User: The target is Integrase regulator R from Pseudomonas.

Target sequence: MAQLMGTQAAIMALPPLSLLGIRLVLQNTGAGTTFLRWRTQDFSRMGALVWERLMRNPRLPPDLRTALFQLECNRIALNLQMSVLHSLQRQALDCSHKMANAEGVLRQSPSGTETSP

Starting nanobody, numbered sequentially along the chain: QVQLVESGGGLVQAGDSLRLSCAASGRTSDNYDMGWFRQALGKEREFVAVIFVAQGETYYTDSVKGRFTISRDNAKNTVYLQMNSLKPEDTAVYYCARLRGEDDINLKAPRGYDYWGQGTQVTVSS

The two are predicted to dock like this:
């Protein structure tokens, strides 16, 4: 996953795409998830509107428009996959925590109810 | 749940250097992308610098470019602002802040950031 996301950012950083004044970057979130995100090269704006504004430019060459569309599709798909993986990881950790707590309750039960494996 | 605590502020003379630190408490939220803002008396908070930790990329407002350096120690979960060649105009309360993960933000505006420290005073005498 991280290598595929890095590849999208690298493609955007190469000529002729790099000349369009926007970049595709990796951003770390507070939840430990990494996302692909559009950013202006001058660091003024981030978000999908950065991409949309460029796509609405009538002077954008057709080949570059197609490449930018593909990059946006890849960004959406990879970000969704990262979000699903993060949710699965969080749920697995929560399950492990609940099982450990339940085991702790069993181990502290009155002697008449304690069981050995 | 993240709390940010700035430190390293103080009173210095023009031309001096000072290093600010921003420590994040709450160990479950490592490796945030972070920025520094400052607020002079009677003015609004203004953007100073931002760091994107995944690629190590940095950006600075024009008035501090070449004098200030933002950096991060990932092991300590701490972001630094090295301030060299300080001027009286740099006098302000300095805040660190976490960059929002939400779409469509202005990186140079306070609304682009969702957790803020309490601030540390930097005073540069002439």
């Amino acid at each position: 996953m991280a290598q595929l996301m890095g590849t999208q950012a690298a493609i955007m950083a190469l000529p002729p795409l790099s000349l369009l004044g926007i970049r595709l970057v990796l951003q770390n979130t507070g939840a430990g998830t990494t996302f692909l995100r559009w950013r202006t090269q001058d660091f003024s704006r981030m978000g999908a509107l950065v991409w949309e504004r460029l796509m609405r430019n009538p002077r954008l060459p057709p080949d570059l428009r197609t490449a930018l569309f593909q990059l946006e599709c890849n960004r959406i798909a990879l970000n969704l996959q990262m979000s699903v993986l993060h949710s699965l990881q969080r749920q697995a950790l929560d399950c492990s925590h609940k099982m450990a707590n339940a085991e702790g309750v069993l181990r502290q039960s009155p002697s008449g109810t304690e069981t050995s494996p | 749940q993240v709390q940010l605590v700035e430190s390293g502020g103080g009173l210095v003379q023009a031309g001096d250097s000072l290093r600010l630190s921003c420590a994040a408490s709450g160990r479950t939220s490592d490796n945030y992308d972070m920025g520094w803002f400052r607020q002079a008396l009677g003015k609004e908070r203004e953007f100073v610098a931002v760091i994107f930790v995944a690629q190590g990329e940095t950006y600075y407002t024009d008035s501090v470019k070449g004098r200030f350096t933002i950096s991060r120690d990932n092991a300590k979960n701490t972001v630094y602002l090295q301030m060299n060649s300080l001027k009286p105009e740099d006098t302000a309360v300095y805040y660190c802040a976490r960059l929002r993960g939400e779409d469509d933000i202005n990186l140079k505006a306070p609304r682009g950031y969702d957790y803020w420290g309490q601030g540390t005073q930097v005073t540069v005498s002439s």

Advisor: Every structure and binding effect discussed here is calculated, with none measured by experiment.

User: The first mutant has glutamate in place of the binder's Phe52, lysine in place of Gly101 and methionine in place of Ile105. Phe52, in CDR2, rests on the target's Phe43 and Met46. In CDR3, Gly101 grazes target Gln27 and Arg37, while Ile105 meets Arg37 and Met46. Do these edits leave binding intact?

Advisor: No, they greatly impair predicted binding, and no reliable pose emerges. A charge against the hydrophobic Phe43 and Met46 is a plausible cause, though the edits can't be judged separately. The starting design remains the template.

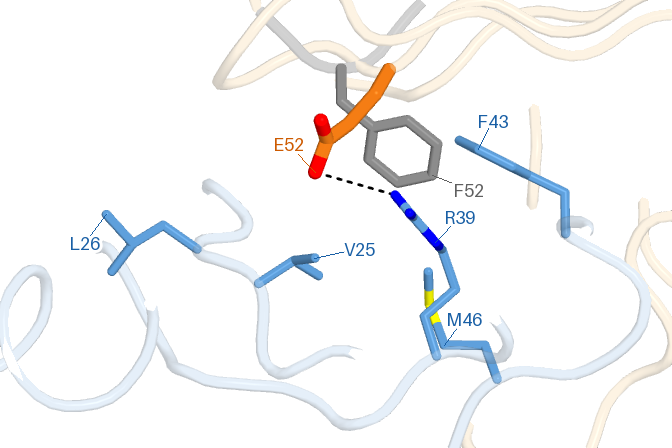
Glutamate in place of Phe52 near target Phe43 and Met46, with the old side chain gray, the new one orange and target residues blue. These views use one predicted model apiece and draw its polar contacts as dashes; the description keeps to bonds found in a majority of the models.

User: Leu107 in CDR3 lies against target Phe43, Arg45 and Met46, with a backbone hydrogen bond to Ser44. Does asparagine in its place impair binding?

Advisor: Yes, predicted binding is severely impaired, and the nanobody can't be placed with confidence. Asparagine is close to leucine in size but polar, which suggests that this patch needs a hydrophobic partner.

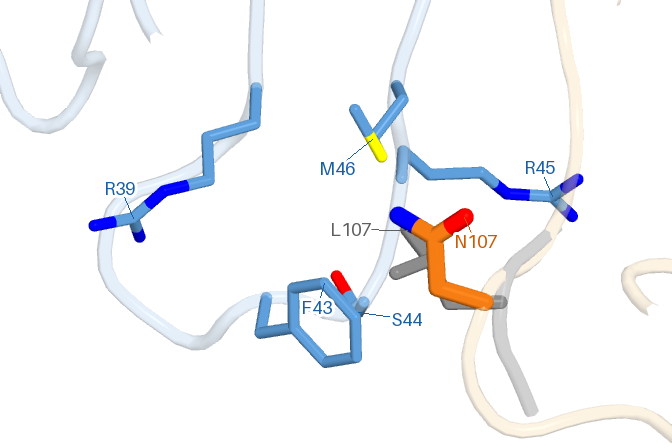
Asparagine in place of Leu107, with target Phe43, Ser44, Arg45 and Met46.

User: Next come arginine in place of Asn31, valine in place of Phe52 and tryptophan in place of Tyr59. Asn31 in CDR1 hydrogen-bonds through its backbone to target Asn28, and Tyr59 in CDR2 shares target Phe43 with Phe52 while also touching Asp42. Is this tolerated without loss of affinity?

Advisor: No, much of the predicted affinity is lost, and the binding mode becomes uncertain. Shrinking one ring and enlarging the other may spoil the fit around Phe43, but the arginine could also contribute.

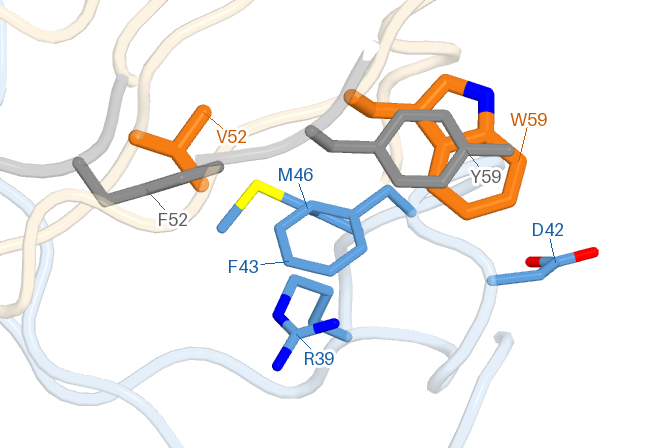
Valine in place of Phe52 and tryptophan in place of Tyr59, with target Asp42, Phe43 and Met46.

User: Asp104 in CDR3 touches target Gly47 and Leu49 and hydrogen-bonds to the backbone of Ala48 and Leu49. Does phenylalanine in its place leave binding intact?

Advisor: No, modelled binding falls sharply, with no dependable pose. Ala48 and Leu49 lie at the start of a helix, where exposed backbone NH groups suit a small hydrogen-bond acceptor. Aspartate probably caps that helix, which a phenyl ring cannot do.

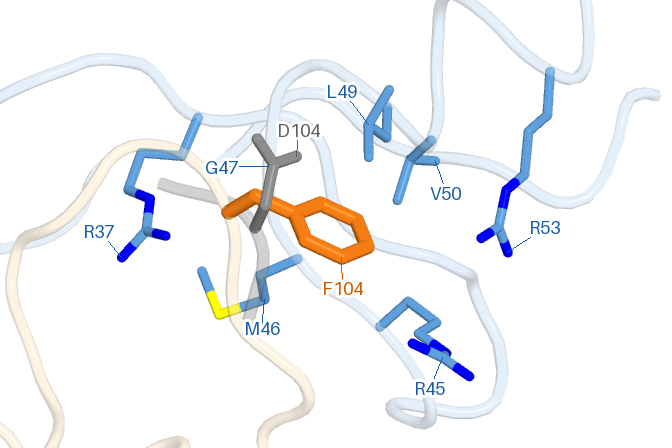
Phenylalanine in place of Asp104, with target Met46, Gly47 and Leu49.

User: Glu57 in CDR2 forms a salt bridge with target Arg39 and leans on Phe43. Does phenylalanine in its place impair binding?

Advisor: Yes, heavily, according to the prediction, which finds no convincing complex. A ring might pack with Phe43, but it cannot balance the charge of Arg39, so the salt bridge is the likely loss.

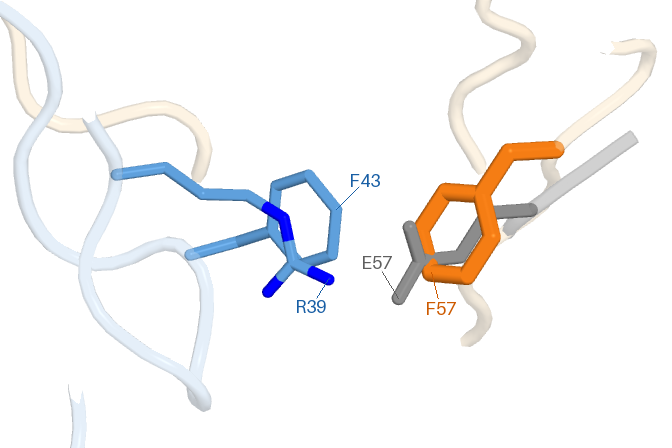
Phenylalanine in place of Glu57, with target Arg39 and Phe43.

User: Now take glutamine in place of both Gly101 and Glu102, plus tryptophan in place of Ile105. The first two only brush the target near Arg37, while Ile105 packs against Arg37 and Met46. Is that tolerated?

Advisor: No, computed affinity drops steeply and the pose is unresolved. Extra bulk may crowd CDR3 against the target, and an acid near Arg37 disappears too. No single edit can be blamed.

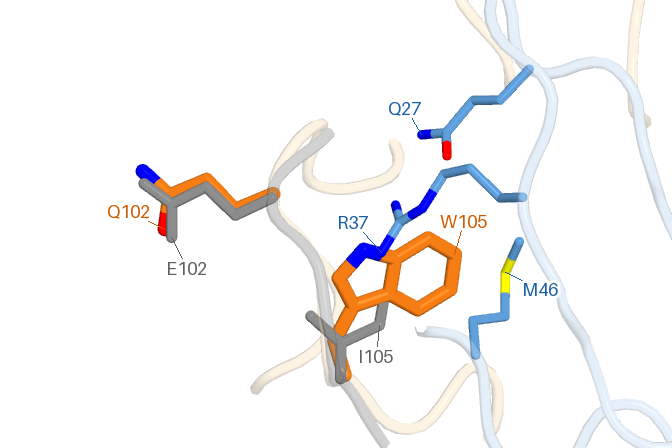
Tryptophan in place of Ile105 and glutamine in place of Glu102, with target Gln27, Arg37 and Met46.

User: Does tyrosine in place of Asp104, the residue bonded to the backbone of target Ala48 and Leu49, leave binding intact?

Advisor: No, it impairs predicted binding and yields no trustworthy pose. Tyrosine can hydrogen-bond, but its hydroxyl sits at the far end of a ring, presumably too far out to cap the helix.

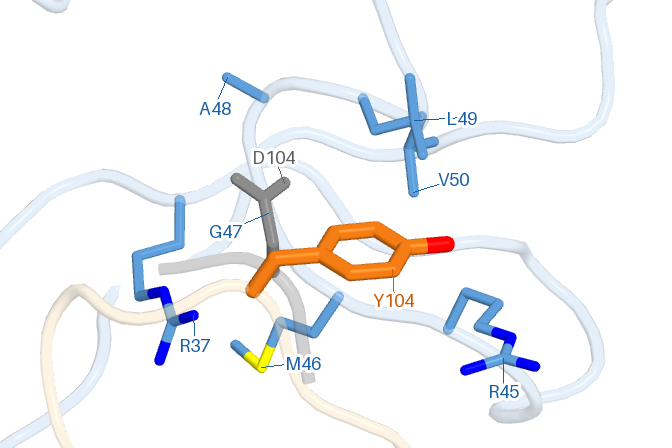
Tyrosine in place of Asp104, with target Gly47, Ala48 and Leu49.

User: Besides packing against target Arg37 and Met46, Ile105 makes a backbone hydrogen bond with Met46. Does glycine in its place impair binding?

Advisor: Yes, binding is expected to weaken, and the placement is no longer clear. Glycine could still form the backbone bond, so the cost probably comes from lost packing and a floppier loop.

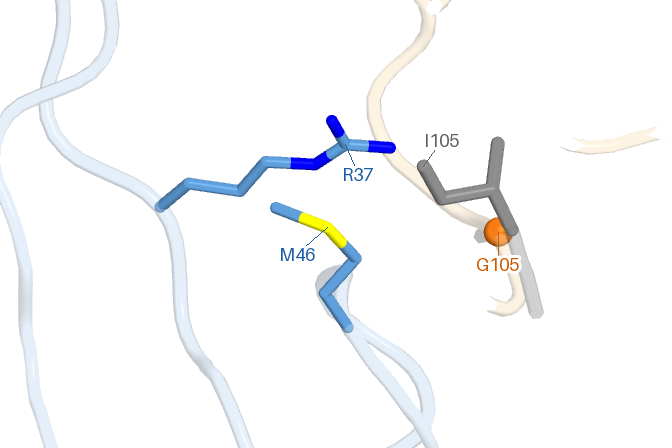
Glycine in place of Ile105, with target Arg37 and Met46.

User: Lys108 in CDR3 only skims target Asp42, Phe43 and Ser44. Is arginine in its place tolerated without loss of affinity?

Advisor: Yes, and predicted affinity even improves. Arg108 hydrogen-bonds to the backbone of Asp42 and Phe43 and packs against Ser44, which the binder's Leu107 now touches too. Its broad guanidinium group likely reaches the loop's carbonyls better than lysine's amine does. This mutant becomes the template.

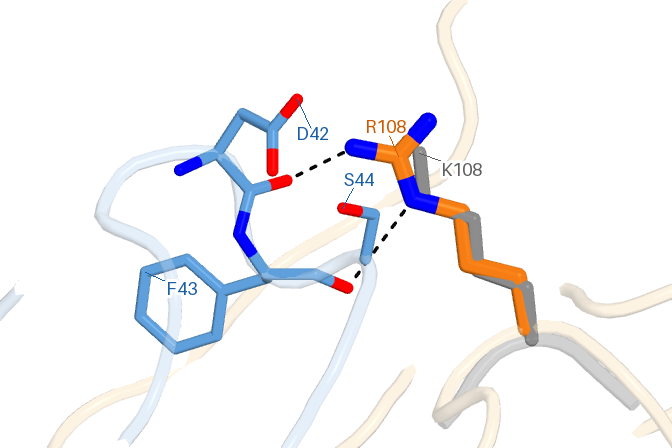
Arginine in place of Lys108, with target Asp42, Phe43 and Ser44.

User: Asp30 in CDR1 sits against target Gly32. Does histidine in its place leave binding intact?

Advisor: Yes, predicted binding is essentially untouched. His30 keeps Gly32 and adds Asn28. Elsewhere, the binder's Gly101 and Asp103 gain hydrogen bonds to the target while Asp33 and Gln55 lose theirs, so the changes may simply offset each other. The edit isn't carried forward.

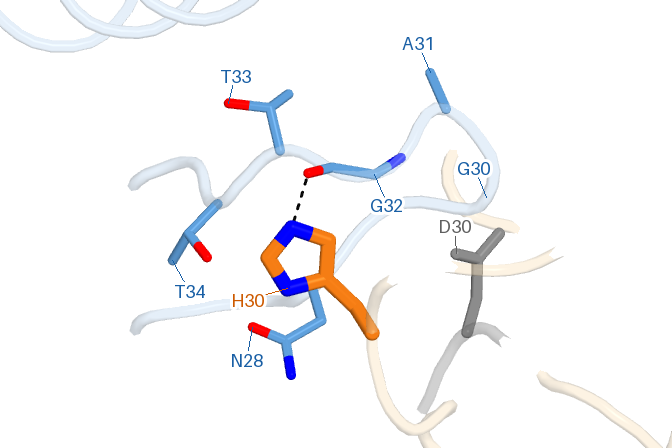
Histidine in place of Asp30, with target Asn28, Gly30 and Gly32.

User: Suppose histidine in place of Asp30 comes with threonine in place of Glu102 and aspartate in place of Asn106. In the template, Glu102 has a backbone hydrogen bond to target Arg37, and Asn106 packs against Arg45. Does this impair binding?

Advisor: No, it improves modelled binding. Asp106 adds a salt bridge with Arg45, whereas Thr102 hardly reaches Arg37 and His30 holds no steady contact. The new charge pair is an appealing explanation, since histidine alone changes little, but the edits at 102 and 106 aren't separated. All three enter the template.

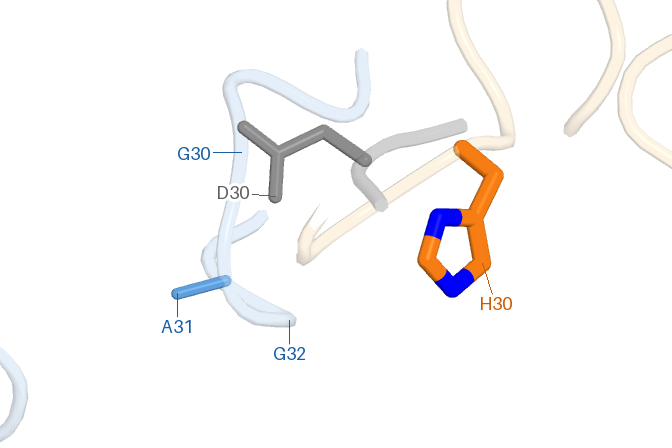
Histidine in place of Asp30, with target Gly30, Ala31 and Gly32.

User: In this template, Ile105 packs against target Met46 and keeps its backbone bond there. Is leucine in its place tolerated?

Advisor: Yes, and computed affinity improves. Leu105 makes the same contacts, so they don't explain the gain directly. Nearby, the binder's Asp33 engages target Asn28 and Phe52 reaches Val25, while a few other contacts fade. Moving the side-chain branch away from the backbone may let the loop settle better. Leucine joins the template.

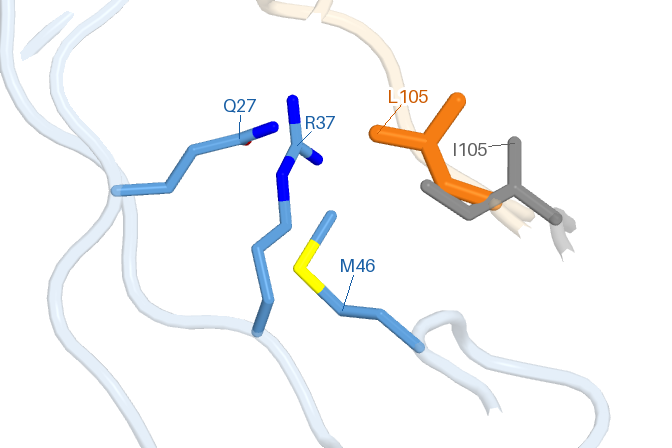
Leucine in place of Ile105, with target Gln27, Arg37 and Met46.

User: The next mutant has aspartate in place of His30, serine in place of Asp104 and asparagine in place of Asp106. His30 now touches target Gly32, Asp104 bonds to the backbone of Met46 and Ala48 and touches Leu49, and Asp106 only grazes Ser44 and Arg45. Does this leave binding intact?

Advisor: No, predicted binding is far weaker. Asp30 has no steady contact, Asn106 scarcely meets Ser44, and Ser104 just brushes Met46 and Gly47. The binder's Asp103 and Leu107 also lose their bonds to Ala48 and Ser44. Losing the helix cap would fit the other results at 104, though that edit isn't isolated here.

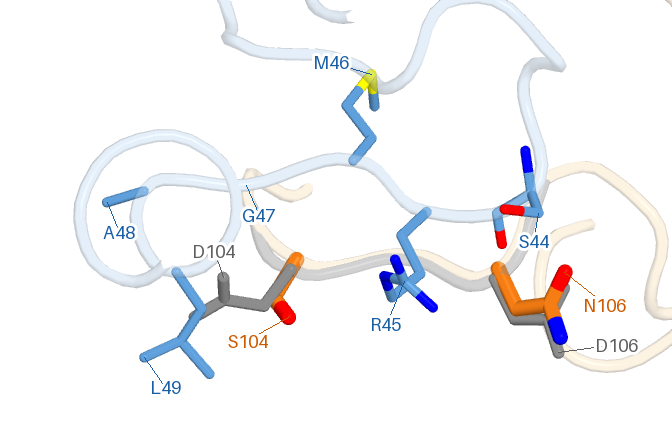
Serine in place of Asp104 and asparagine in place of Asp106, with target Ser44, Arg45, Met46, Gly47 and Ala48.

User: Tyr59 packs against target Asp42 and Phe43 and hydrogen-bonds to the Asp42 backbone. Does serine in its place impair binding?

Advisor: Yes, modelled binding is impaired. Ser59 still touches Phe43 but loses Asp42 entirely. It keeps a hydroxyl, yet apparently needs the ring to carry that group far enough and to supply packing surface.

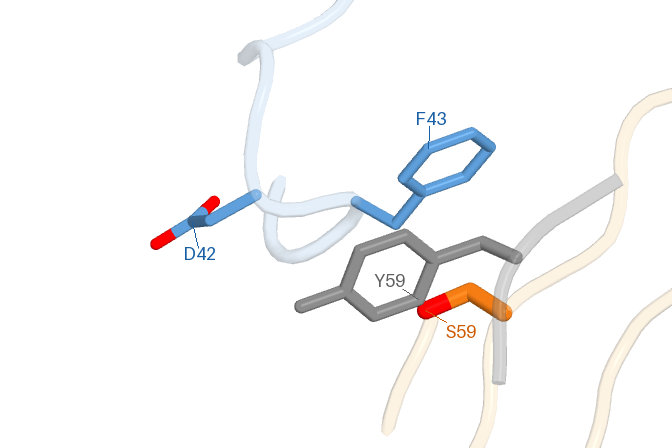
Serine in place of Tyr59, with target Asp42 and Phe43.

User: Consider serine in place of His30, tyrosine in place of Gln55 and alanine in place of Leu107. His30 contacts target Gly32, Gln55 in CDR2 contacts Leu26, and Leu107 covers Phe43, Arg45 and Met46. Is this tolerated without loss of affinity?

Advisor: No, the predicted loss is large, and no firm pose remains. Alanine would leave the hydrophobic patch poorly covered, consistent with the asparagine result at 107, although the other edits may share the blame.

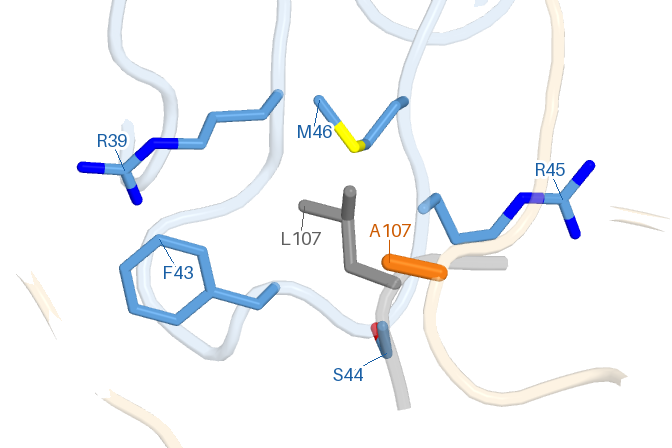
Alanine in place of Leu107, with target Phe43, Arg45 and Met46.

User: Asp103 in CDR3 lies against target Arg37 and Gly47 and hydrogen-bonds to the Ala48 backbone. Does asparagine in its place leave binding intact?

Advisor: No, it badly impairs computed binding. Asn103 hydrogen-bonds to Arg37 but lets go of Gly47 and Ala48, and the binder's Thr102 loses its bond to Gln27. With the shape nearly unchanged, the negative charge probably matters, sitting between an arginine and the partly positive end of a helix.

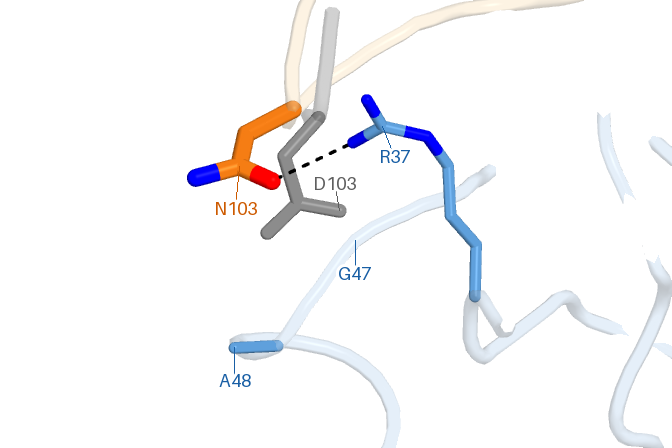
Asparagine in place of Asp103, with target Arg37, Gly47 and Ala48.

User: On the current template, where Asp104 engages target Met46, Ala48 and Leu49, does tyrosine in its place impair binding?

Advisor: Yes, predicted binding is drastically impaired, without a credible pose. The edits gathered elsewhere evidently don't make a bulky ring acceptable at the start of this helix.

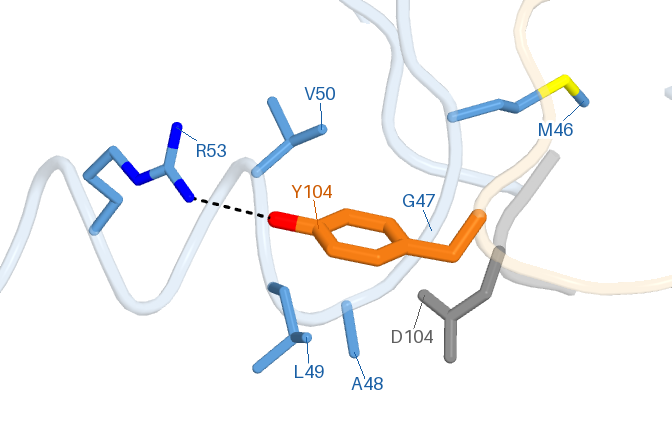
Tyrosine in place of Asp104, with target Met46, Gly47, Ala48 and Leu49.

User: What about serine in place of Phe52, glutamate in place of Asp103 and methionine in place of Arg108? Phe52 spans target Val25, Gln27, Phe43 and Met46, Asp103 bonds to Ala48, and Arg108 now has a salt bridge and a hydrogen bond with Asp42. Is that tolerated?

Advisor: No, expected affinity falls a long way, and the complex can't be modelled reliably. The mutant removes an aromatic ring, lengthens a well-placed acid and gives up a charge pair. Any of these could be responsible.

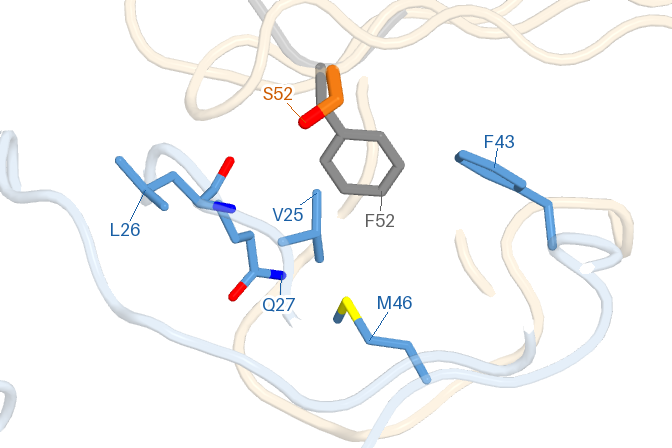
Serine in place of Phe52, laid onto the template's pose, with target Val25, Gln27, Phe43 and Met46.

User: Which design is best overall?

Advisor: The template that gained Leu105. It also carries His30, Thr102, Asp106 and Arg108, and is predicted to bind far better than the starting nanobody, with a confidently modelled interface.

Its sequence: QVQLVESGGGLVQAGDSLRLSCAASGRTSHNYDMGWFRQALGKEREFVAVIFVAQGETYYTDSVKGRFTISRDNAKNTVYLQMNSLKPEDTAVYYCARLRGTDDLDLRAPRGYDYWGQGTQVTVSS

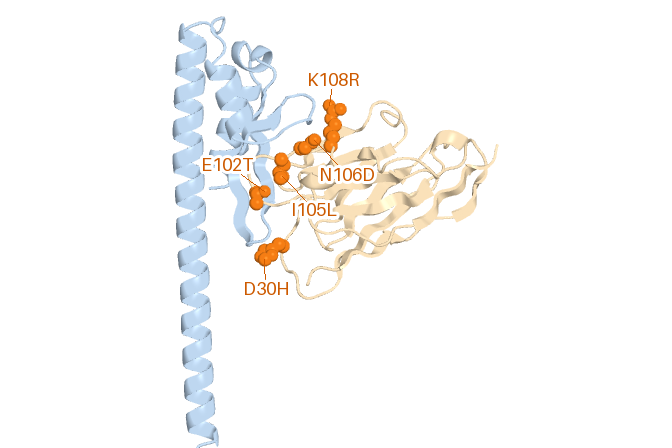
The whole final complex, with the target pale blue, the binder pale orange and the side chains that differ from the start as orange spheres.

User: What does this target want from a binder?

Advisor: The predictions favor hydrophobic cover for the target's Phe43 and Met46, supplied by the binder's Leu107, Leu105, Tyr59 and Phe52, although Phe52 is only ever changed alongside other residues. CDR3 also holds that target loop through backbone hydrogen bonds to Ser44 and Met46.

Around this patch, they favor precisely placed charges: aspartates at binder positions 103 and 104 for the helix beginning near target Ala48, glutamate at 57 for Arg39, and arginine at 108 for Asp42 and the neighboring backbone. Aspartate at 106 may help near Arg45, but its salt bridge doesn't persist. Position 30 appears permissive.

The edits to avoid, by these predictions, are aromatic rings at 57 or 104, a neutral amide at 103, a polar residue at 107, and stripping the side chain down at 59 or 105.